Student: The target is a non-specific lipid-transfer protein from Petrosaviidae: MSCGDAVDALIPCGSYLVGEGAEDPSAQCCASARGLNKMATTLATRRQLCECLKETGPSFGVVPKRAKHLPPFCKLKLDIPVSPNVNCTAIM

The starting nanobody, numbered sequentially, is: QVQLQESGGGLVQAGGSLRLSCAASGRNFKSLFFGWYRQAPGKERELVATITSKGNILYADSVRGRFTIARDNAKNTVYLQMNSLNPEDTAVYYCNAMEFPESGFRVPHYWGQGTQVTVSS

Co-folded model of the target and the binder:
């Protein structure tokens, strides 16, 4: 599993994450993003995903409020970092 | 390292079309994610379109249906076909690449120098 695979899984959520369109993620967004649950099975992979996502999200213009809403809404087993300052080593 | 060079910008009347090109040099073109961004005077740079190494595409709502991003792995080139242009599309357009190493956490970003697109009414 790679960082590129994780970002690719979130691409269908991109419009939602950047503040466009509907107030909730689409079914297609959630279905694709749930692939991250298979990637985030260990502490090491969850920390690696956190580092990867905080390096990429700001360049796309991800809105922090939407990044916080998407994981519980789509039933993801990980958080999407909302800033480059998130401490990924604190993940359990 | 990856180097990016944009071309194809210019002046066009509203309703017209332009095709931007981004020539990429360096290794691993197939594994890069590419994007087009634009920056109008007095505004922040914004995402226009991105295309992943697997060919998945994201468009900004403002350009969906009018712009098409494509990659040609054989020519190491990324394109942005812009149709139905309006004055609000006037901006400097930048090519972007993201490099995902096989291990580690860093995601280097590479940027071109930009190409001006001006749409007159």
């Amino acid at each position: 599993m790679s960082c590129g695979d994780a970002v690719d899984a979130l691409i269908p959520c991109g419009s939602y994450l950047v503040g466009e369109g509907a107030e909730d993620p689409s079914a297609q967004c959630c279905a694709s993003a749930r692939g991250l649950n298979k990637m985030a099975t260990t502490l090491a992979t969850r920390r690696q995903l956190c580092e990867c996502l905080k390096e990429t999200g700001p360049s796309f213009g991800v809105v922090p409020k939407r990044a916080k809403h998407l994981p519980p809404f789509c039933k993801l087993k990980l958080d999407i970092p909302v800033s480059p300052n998130v401490n990924c080593t604190a993940i359990m | 390292q990856v180097q990016l060079q944009e071309s194809g910008g210019g002046l066009v009347q509203a309703g017209g079309s332009l095709r931007l090109s981004c020539a990429a040099s360096g290794r691993n073109f197939k594994s890069l994610f590419f994007g087009w961004y634009r920056q109008a005077p007095g505004k922040e740079r914004e995402l226009v379109a991105t295309i992943t190494s697997k060919g998945n595409i994201l468009y900004a709502d403002s350009v969906r249906g009018r712009f098409t991003i494509a990659r040609d792995n054989a020519k190491n080139t990324v394109y942005l076909q812009m149709n139905s242009l309006n004055p609000e599309d006037t901006a400097v357009y930048y090519c972007n690449a993201m490099e995902f190493p096989e291990s580690g956490f860093r995601v280097p970003h590479y940027w071109g120098q930009g190409t001006q697109v001006t749409v007159s009414s």

Tutor: All structures and binding outcomes here are predicted, not measured.

Student: What do the nanobody mutations Y59→F, F100→L and G104→Y do?

Tutor: Y59 in CDR2 grazes target S15 and E20. In CDR3, F100 packs against target C3, G4, V7 and T56, while G104 brushes Q48. The variant scores below the starting design, which remains the reference. Y104 settles against Q48, but L100 loses T56 and F59 only skims E20. No single mutation can be blamed.

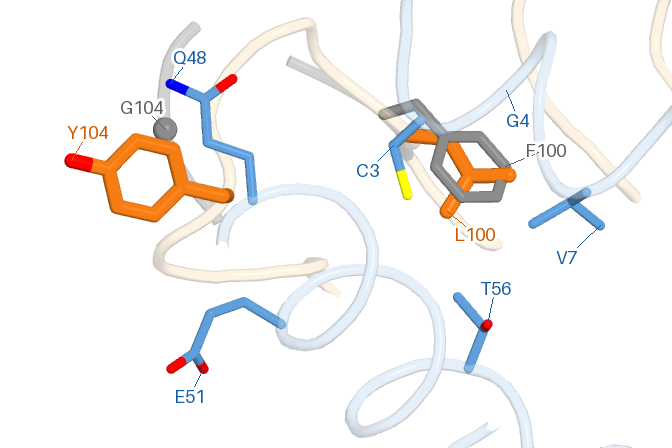
F100→L and G104→Y near target C3, G4, V7, Q48 and T56, with old side chains gray, new ones orange and target residues blue. In every panel, a dashed line is a polar contact in that particular model; the discussion ignores those that don't recur across predictions.

Student: How about L58→A, Y59→D and G104→Q?

Tutor: L58 in CDR2 rests on target G14; the other two make only those glancing contacts. The calculation strongly disfavors this set and gives no reliable pose. Alanine may leave a gap over G14, though the effects can't be separated.

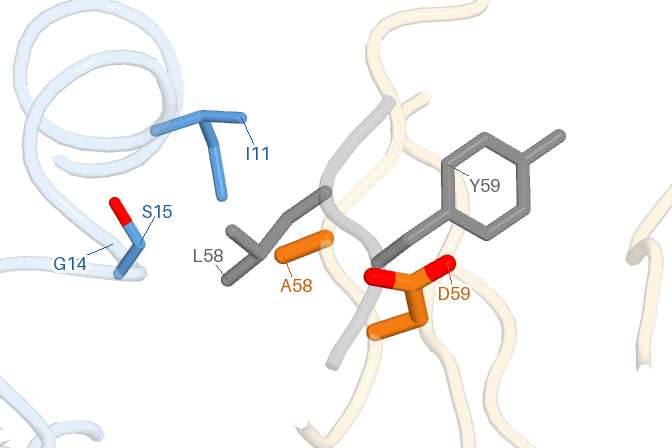
L58→A and Y59→D beside target I11, G14 and S15.

Student: And T52→I, G104→P and V107→P?

Tutor: T52 in CDR2 hydrogen-bonds to target D8 and touches I11, V107 in CDR3 lies against target E55 and T56, and G104 skims Q48. This is a far poorer predicted binder, with no dependable placement. Isoleucine lacks threonine's hydroxyl, and the prolines could distort CDR3.

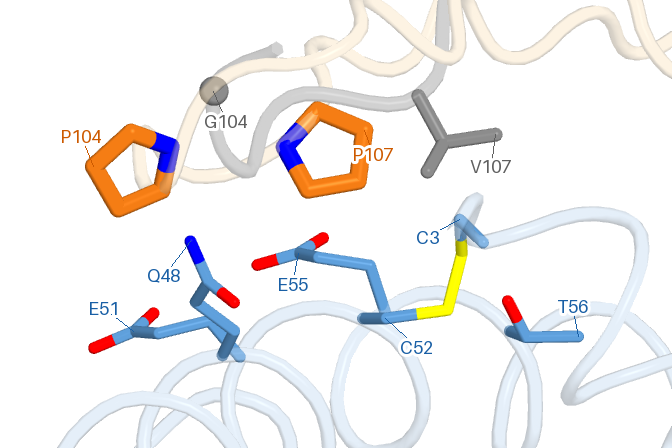
V107→P and G104→P near target Q48, E55 and T56.

Student: What if F33→L joins Y59→F and F100→L?

Tutor: F33 in CDR1 covers target G4 and V7; Y59 and F100 sit as in the first trial. The prediction is about level, so the reference stays. L33 meets target V7 and F60, and L100 again loses T56. Nanobody P101 gains target C3 and H109 hydrogen-bonds to target S59, perhaps compensating.

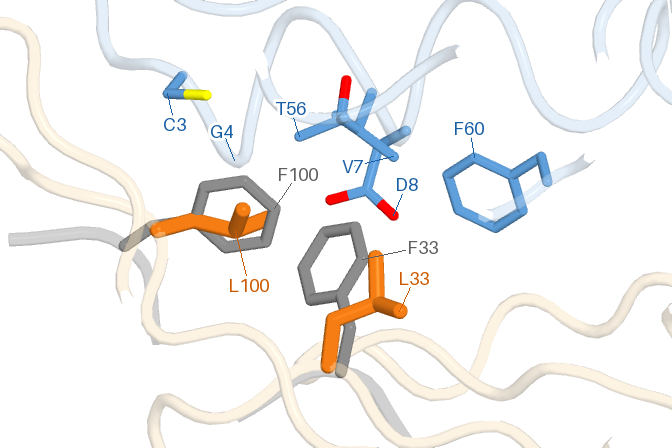
F100→L and F33→L with target C3, G4, V7, T56 and F60.

Student: Next, L58→F, M98→I and P101→L?

Tutor: L58 sits on target G14. In CDR3, M98 contacts target F60 and P101 has no steady partner. The modelled interaction gets weaker. F58 touches G14 and S15, I98 keeps F60 and L101 stays free, while nanobody F100 loses target T56. Altered CDR3 packing or the bulkier F58 could be responsible.

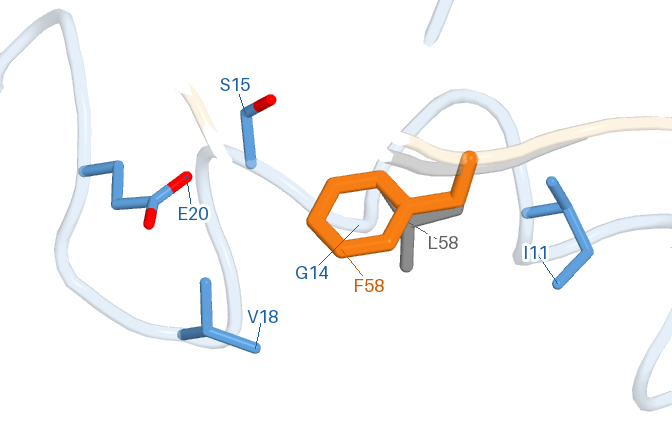
L58→F near target I11, G14 and S15.

Student: What about P108→I alone?

Tutor: P108 in CDR3 makes no lasting target contact. The mutation is favored by the calculation and becomes the reference. I108 makes none either, but nanobody F105 gains target S2 and C3, L58 gains target I11, and framework D61 leaves the similarly charged target E20. Removing proline may let the loop settle differently.

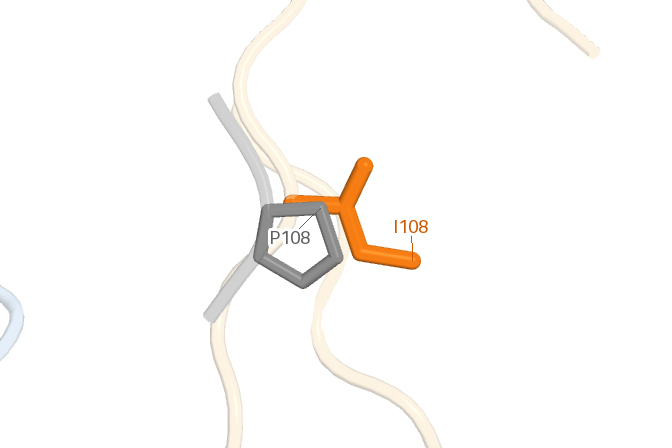
P108→I, with no target residue close enough to draw.

Student: Then F105→L?

Tutor: F105 in CDR3 now spreads across target M1, S2, C3, Q48, L49 and C52. The variant scores about the same and isn't kept. L105 retains only Q48, and nanobody R106 loses its salt bridge to target E55. The contacts don't explain why this costs so little.

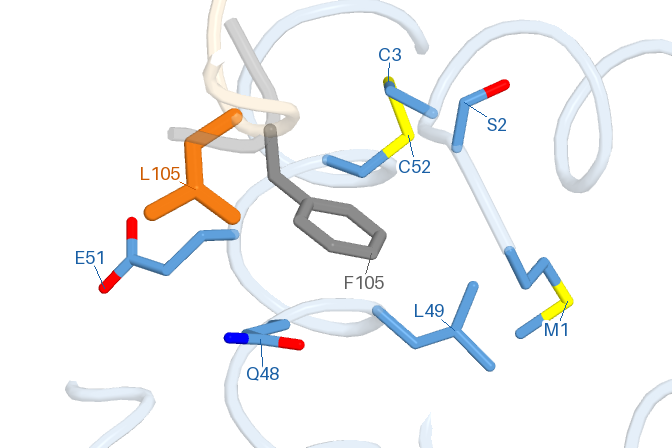
F105→L beside target M1, S2, C3, Q48, L49 and C52.

Student: And L58→F by itself?

Tutor: L58 lies along target I11, G14 and S15. With phenylalanine, the nanobody is less likely to bind, by the model. F58 touches target G14, V18 and F60. Framework R64 gains a salt bridge to target E20, but Y37 loses its hydrogen bond to target S59 and R106 its bridge to E55. The ring may be too bulky to seat here without shifting the interface.

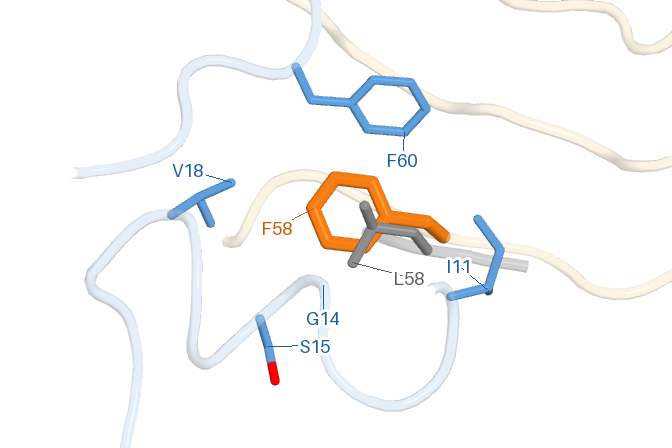
L58→F with target I11, G14, S15, V18 and F60.

Student: How does H109→E fare?

Tutor: H109 in CDR3 only brushes target S59. The mutant is a better predicted binder, so the reference now carries I108 and E109. E109 hydrogen-bonds to S59, and nanobody R64 to target S15. A carboxylate is a good acceptor for a serine hydroxyl, which plausibly explains the gain.

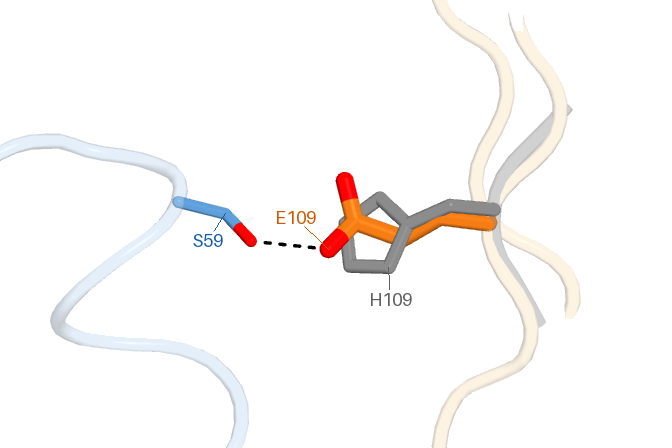
H109→E next to target S59.

Student: What happens with F105→W?

Tutor: F105 still covers the target patch around C3 and Q48. The modelled interaction is essentially unchanged, and phenylalanine stays. W105 keeps that packing and hydrogen-bonds to Q48. Nanobody D61 and V107 gain hydrogen bonds too, while R64 loses its own. Extra contacts here apparently add little.

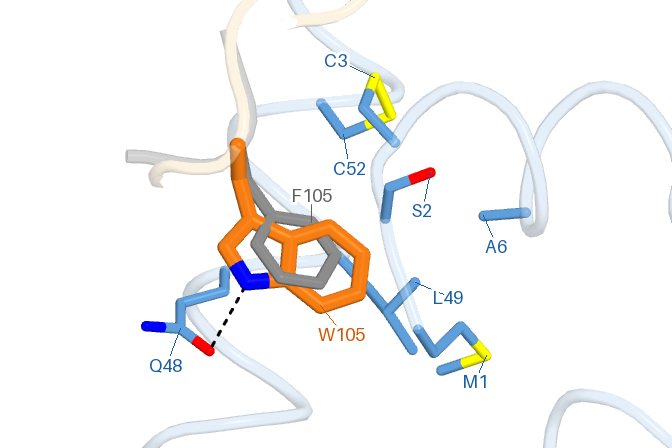
F105→W against target M1, S2, C3, Q48, L49 and C52.

Student: And I57→Y?

Tutor: I57 in CDR2 just grazes target I11. The variant scores level with the reference and is set aside. Y57 is equally peripheral, so the ring probably finds little to hold, and nearby contacts merely reshuffle.

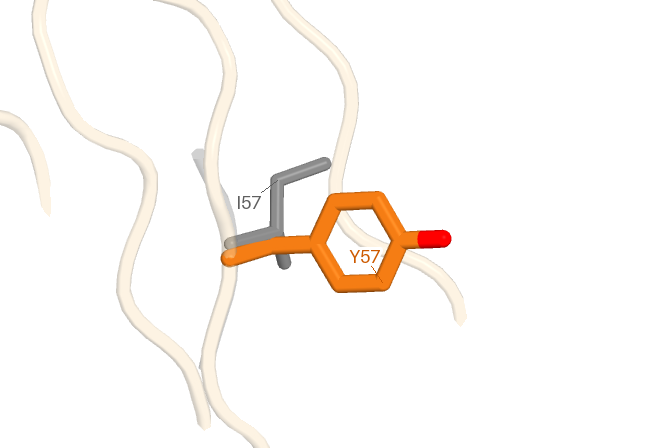
I57→Y, with no target residue near enough to show.

Student: What does L58→I do?

Tutor: In this reference, L58 contacts target G14 and S15. The variant scores far below it. I58 touches I11 instead. Nanobody K54 loses a salt bridge to target D8, and R64 trades target S15 for E20. Isoleucine is the same size but branches nearer the backbone, so shape seems to matter more than hydrophobicity alone.

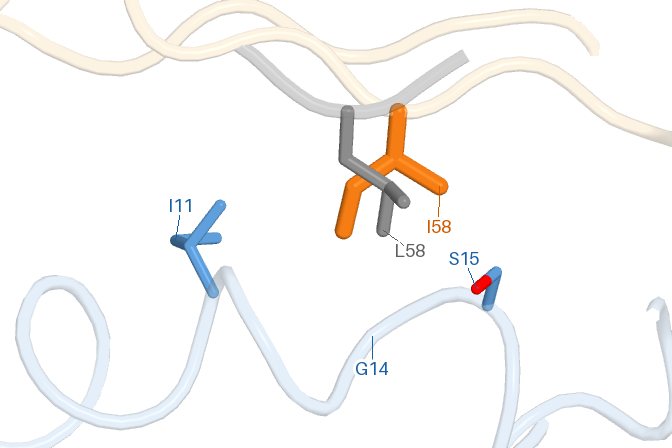
L58→I beside target I11, G14 and S15.

Student: And F105→I?

Tutor: F105 spans target M1 to C3, plus Q48, L49 and C52. The calculation shows no real preference, so the reference stands. I105 touches just target Q48 and E51. The K54 bridge and the R64 bond to S15 vanish here too, so their loss alone probably doesn't explain the previous trial.

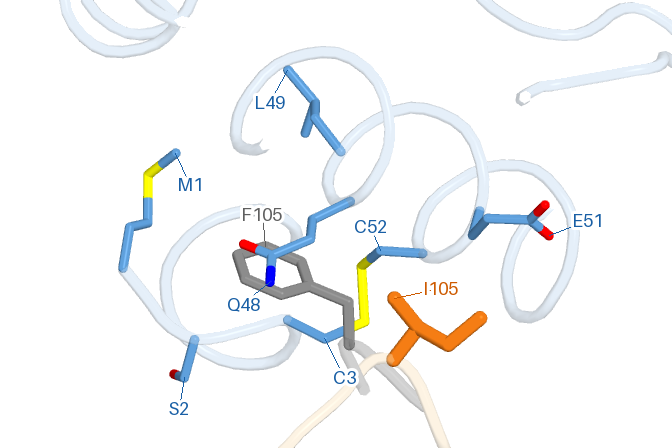
F105→I near target C3, Q48, E51 and C52.

Student: What about F100→G, F105→L and R106→Q together?

Tutor: F100 lies on target C3 and G4, F105 covers its usual patch, and R106 pairs with target E55. The model finds binding much less likely and settles on no trustworthy pose. Since F105→L was tolerated earlier, suspicion falls on stripping the side chain at 100, removing the charge at 106, or the combination.

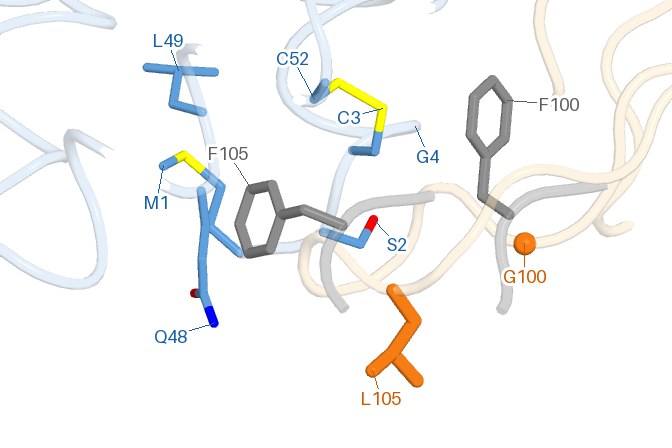
F105→L and F100→G, laid onto the earlier design's pose, near target C3, G4 and Q48.

Student: And F105→L alone, now that E109 is present?

Tutor: F105 starts from the same patch around target C3 and Q48. The result is roughly a tie, and the mutation isn't adopted. L105 keeps C3 and Q48, while R64 lets go of target S15. This supports the idea that leucine alone didn't cause the previous drop.

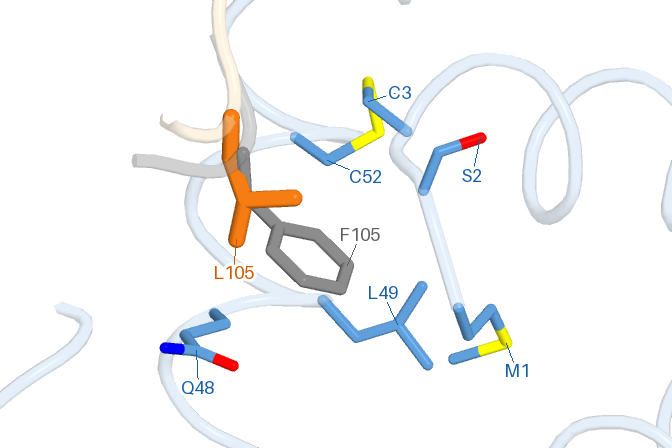
F105→L with target M1, S2, C3, Q48, L49 and C52.

Student: How about K30→S, K54→P and N56→D?

Tutor: K30 in CDR1 has no steady partner. In CDR2, K54 forms a salt bridge with target D8, and N56 hydrogen-bonds to D8 and touches I11. The modelled interaction gets stronger, and all three enter the reference. S30 stays free, P54 packs against D8, and D56 lies on D8 and I11. Losing polar bonds and pairing like charges doesn't explain a gain. Proline might stiffen the loop usefully, but no mutation is tested separately.

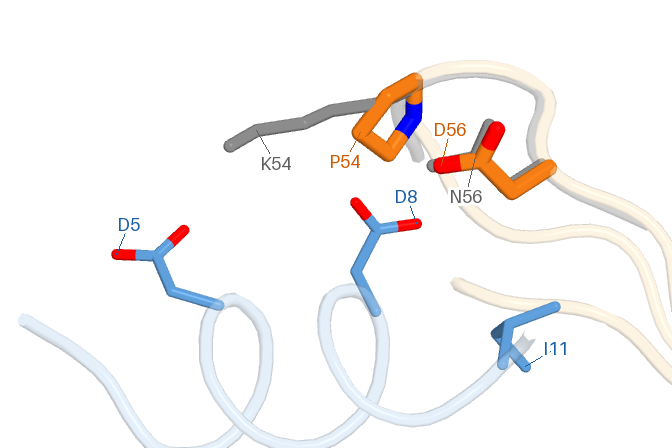
N56→D and K54→P near target D5, D8 and I11.

Student: And D56→W, L58→F and F105→A?

Tutor: D56 touches target D8 and I11, L58 lines I11, G14 and S15, and F105 covers the patch around C3 and Q48. The set is heavily disfavored by the calculation, with no convincing pose. F58 already scored lower alone; tryptophan may add crowding, and alanine offers little packing.

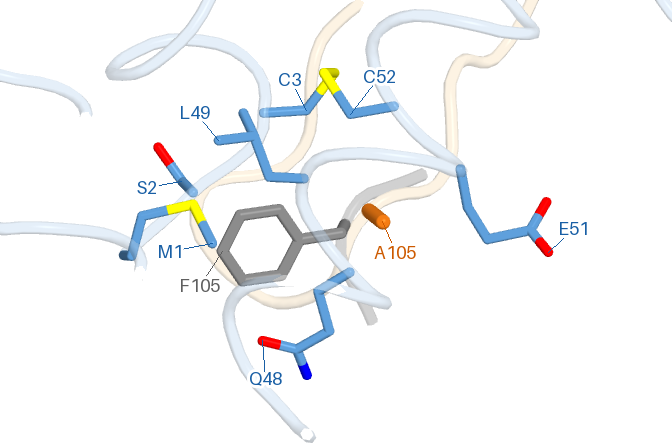
F105→A beside target M1, S2, C3, Q48, L49 and C52.

Student: Which design comes out best overall?

Tutor: The one carrying K30→S, K54→P, N56→D, P108→I and H109→E. It is a far better predicted binder than the start, with a confidently modelled interface: QVQLQESGGGLVQAGGSLRLSCAASGRNFSSLFFGWYRQAPGKERELVATITSPGDILYADSVRGRFTIARDNAKNTVYLQMNSLNPEDTAVYYCNAMEFPESGFRVIEYWGQGTQVTVSS

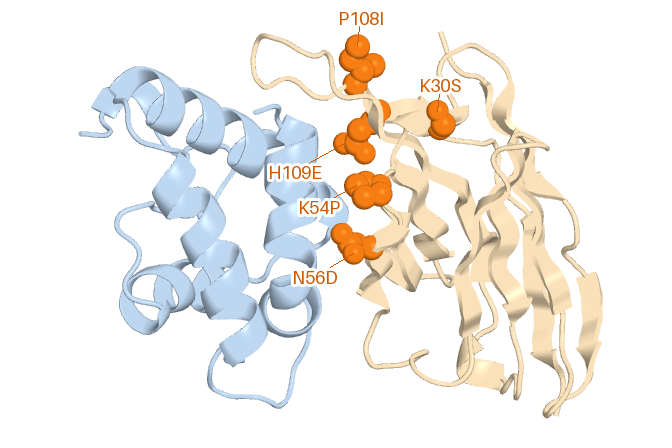
The final complex, with the target pale blue, the nanobody pale orange and the side chains that differ from the start as orange spheres.

Student: So what does this target want from a binder?

Tutor: The predictions favor hydrophobic side chains laid along its helices. Nanobody F33 and F100 cover the stretch around target G4 and V7, and L58 fits over I11, G14 and S15. L47, T50 and M98 meet target F60, and V107 meets E55 and T56. Position 105 accepts phenylalanine, tryptophan, leucine or isoleucine.

Polar anchors accompany that packing: nanobody T52 to target D8, R106 to target E55, and Y37 and E109 to target S59. Most were never mutated alone, so their importance is inferred. The calculation does prefer glutamate over histidine at 109 and isoleucine over proline at 108, and it favors S30, P54 and D56 as a group.

It argues most clearly against phenylalanine or isoleucine at 58. It also disfavors the combinations that remove T52's hydroxyl while adding prolines at 104 and 107, or that strip F100's ring together with R106's charge.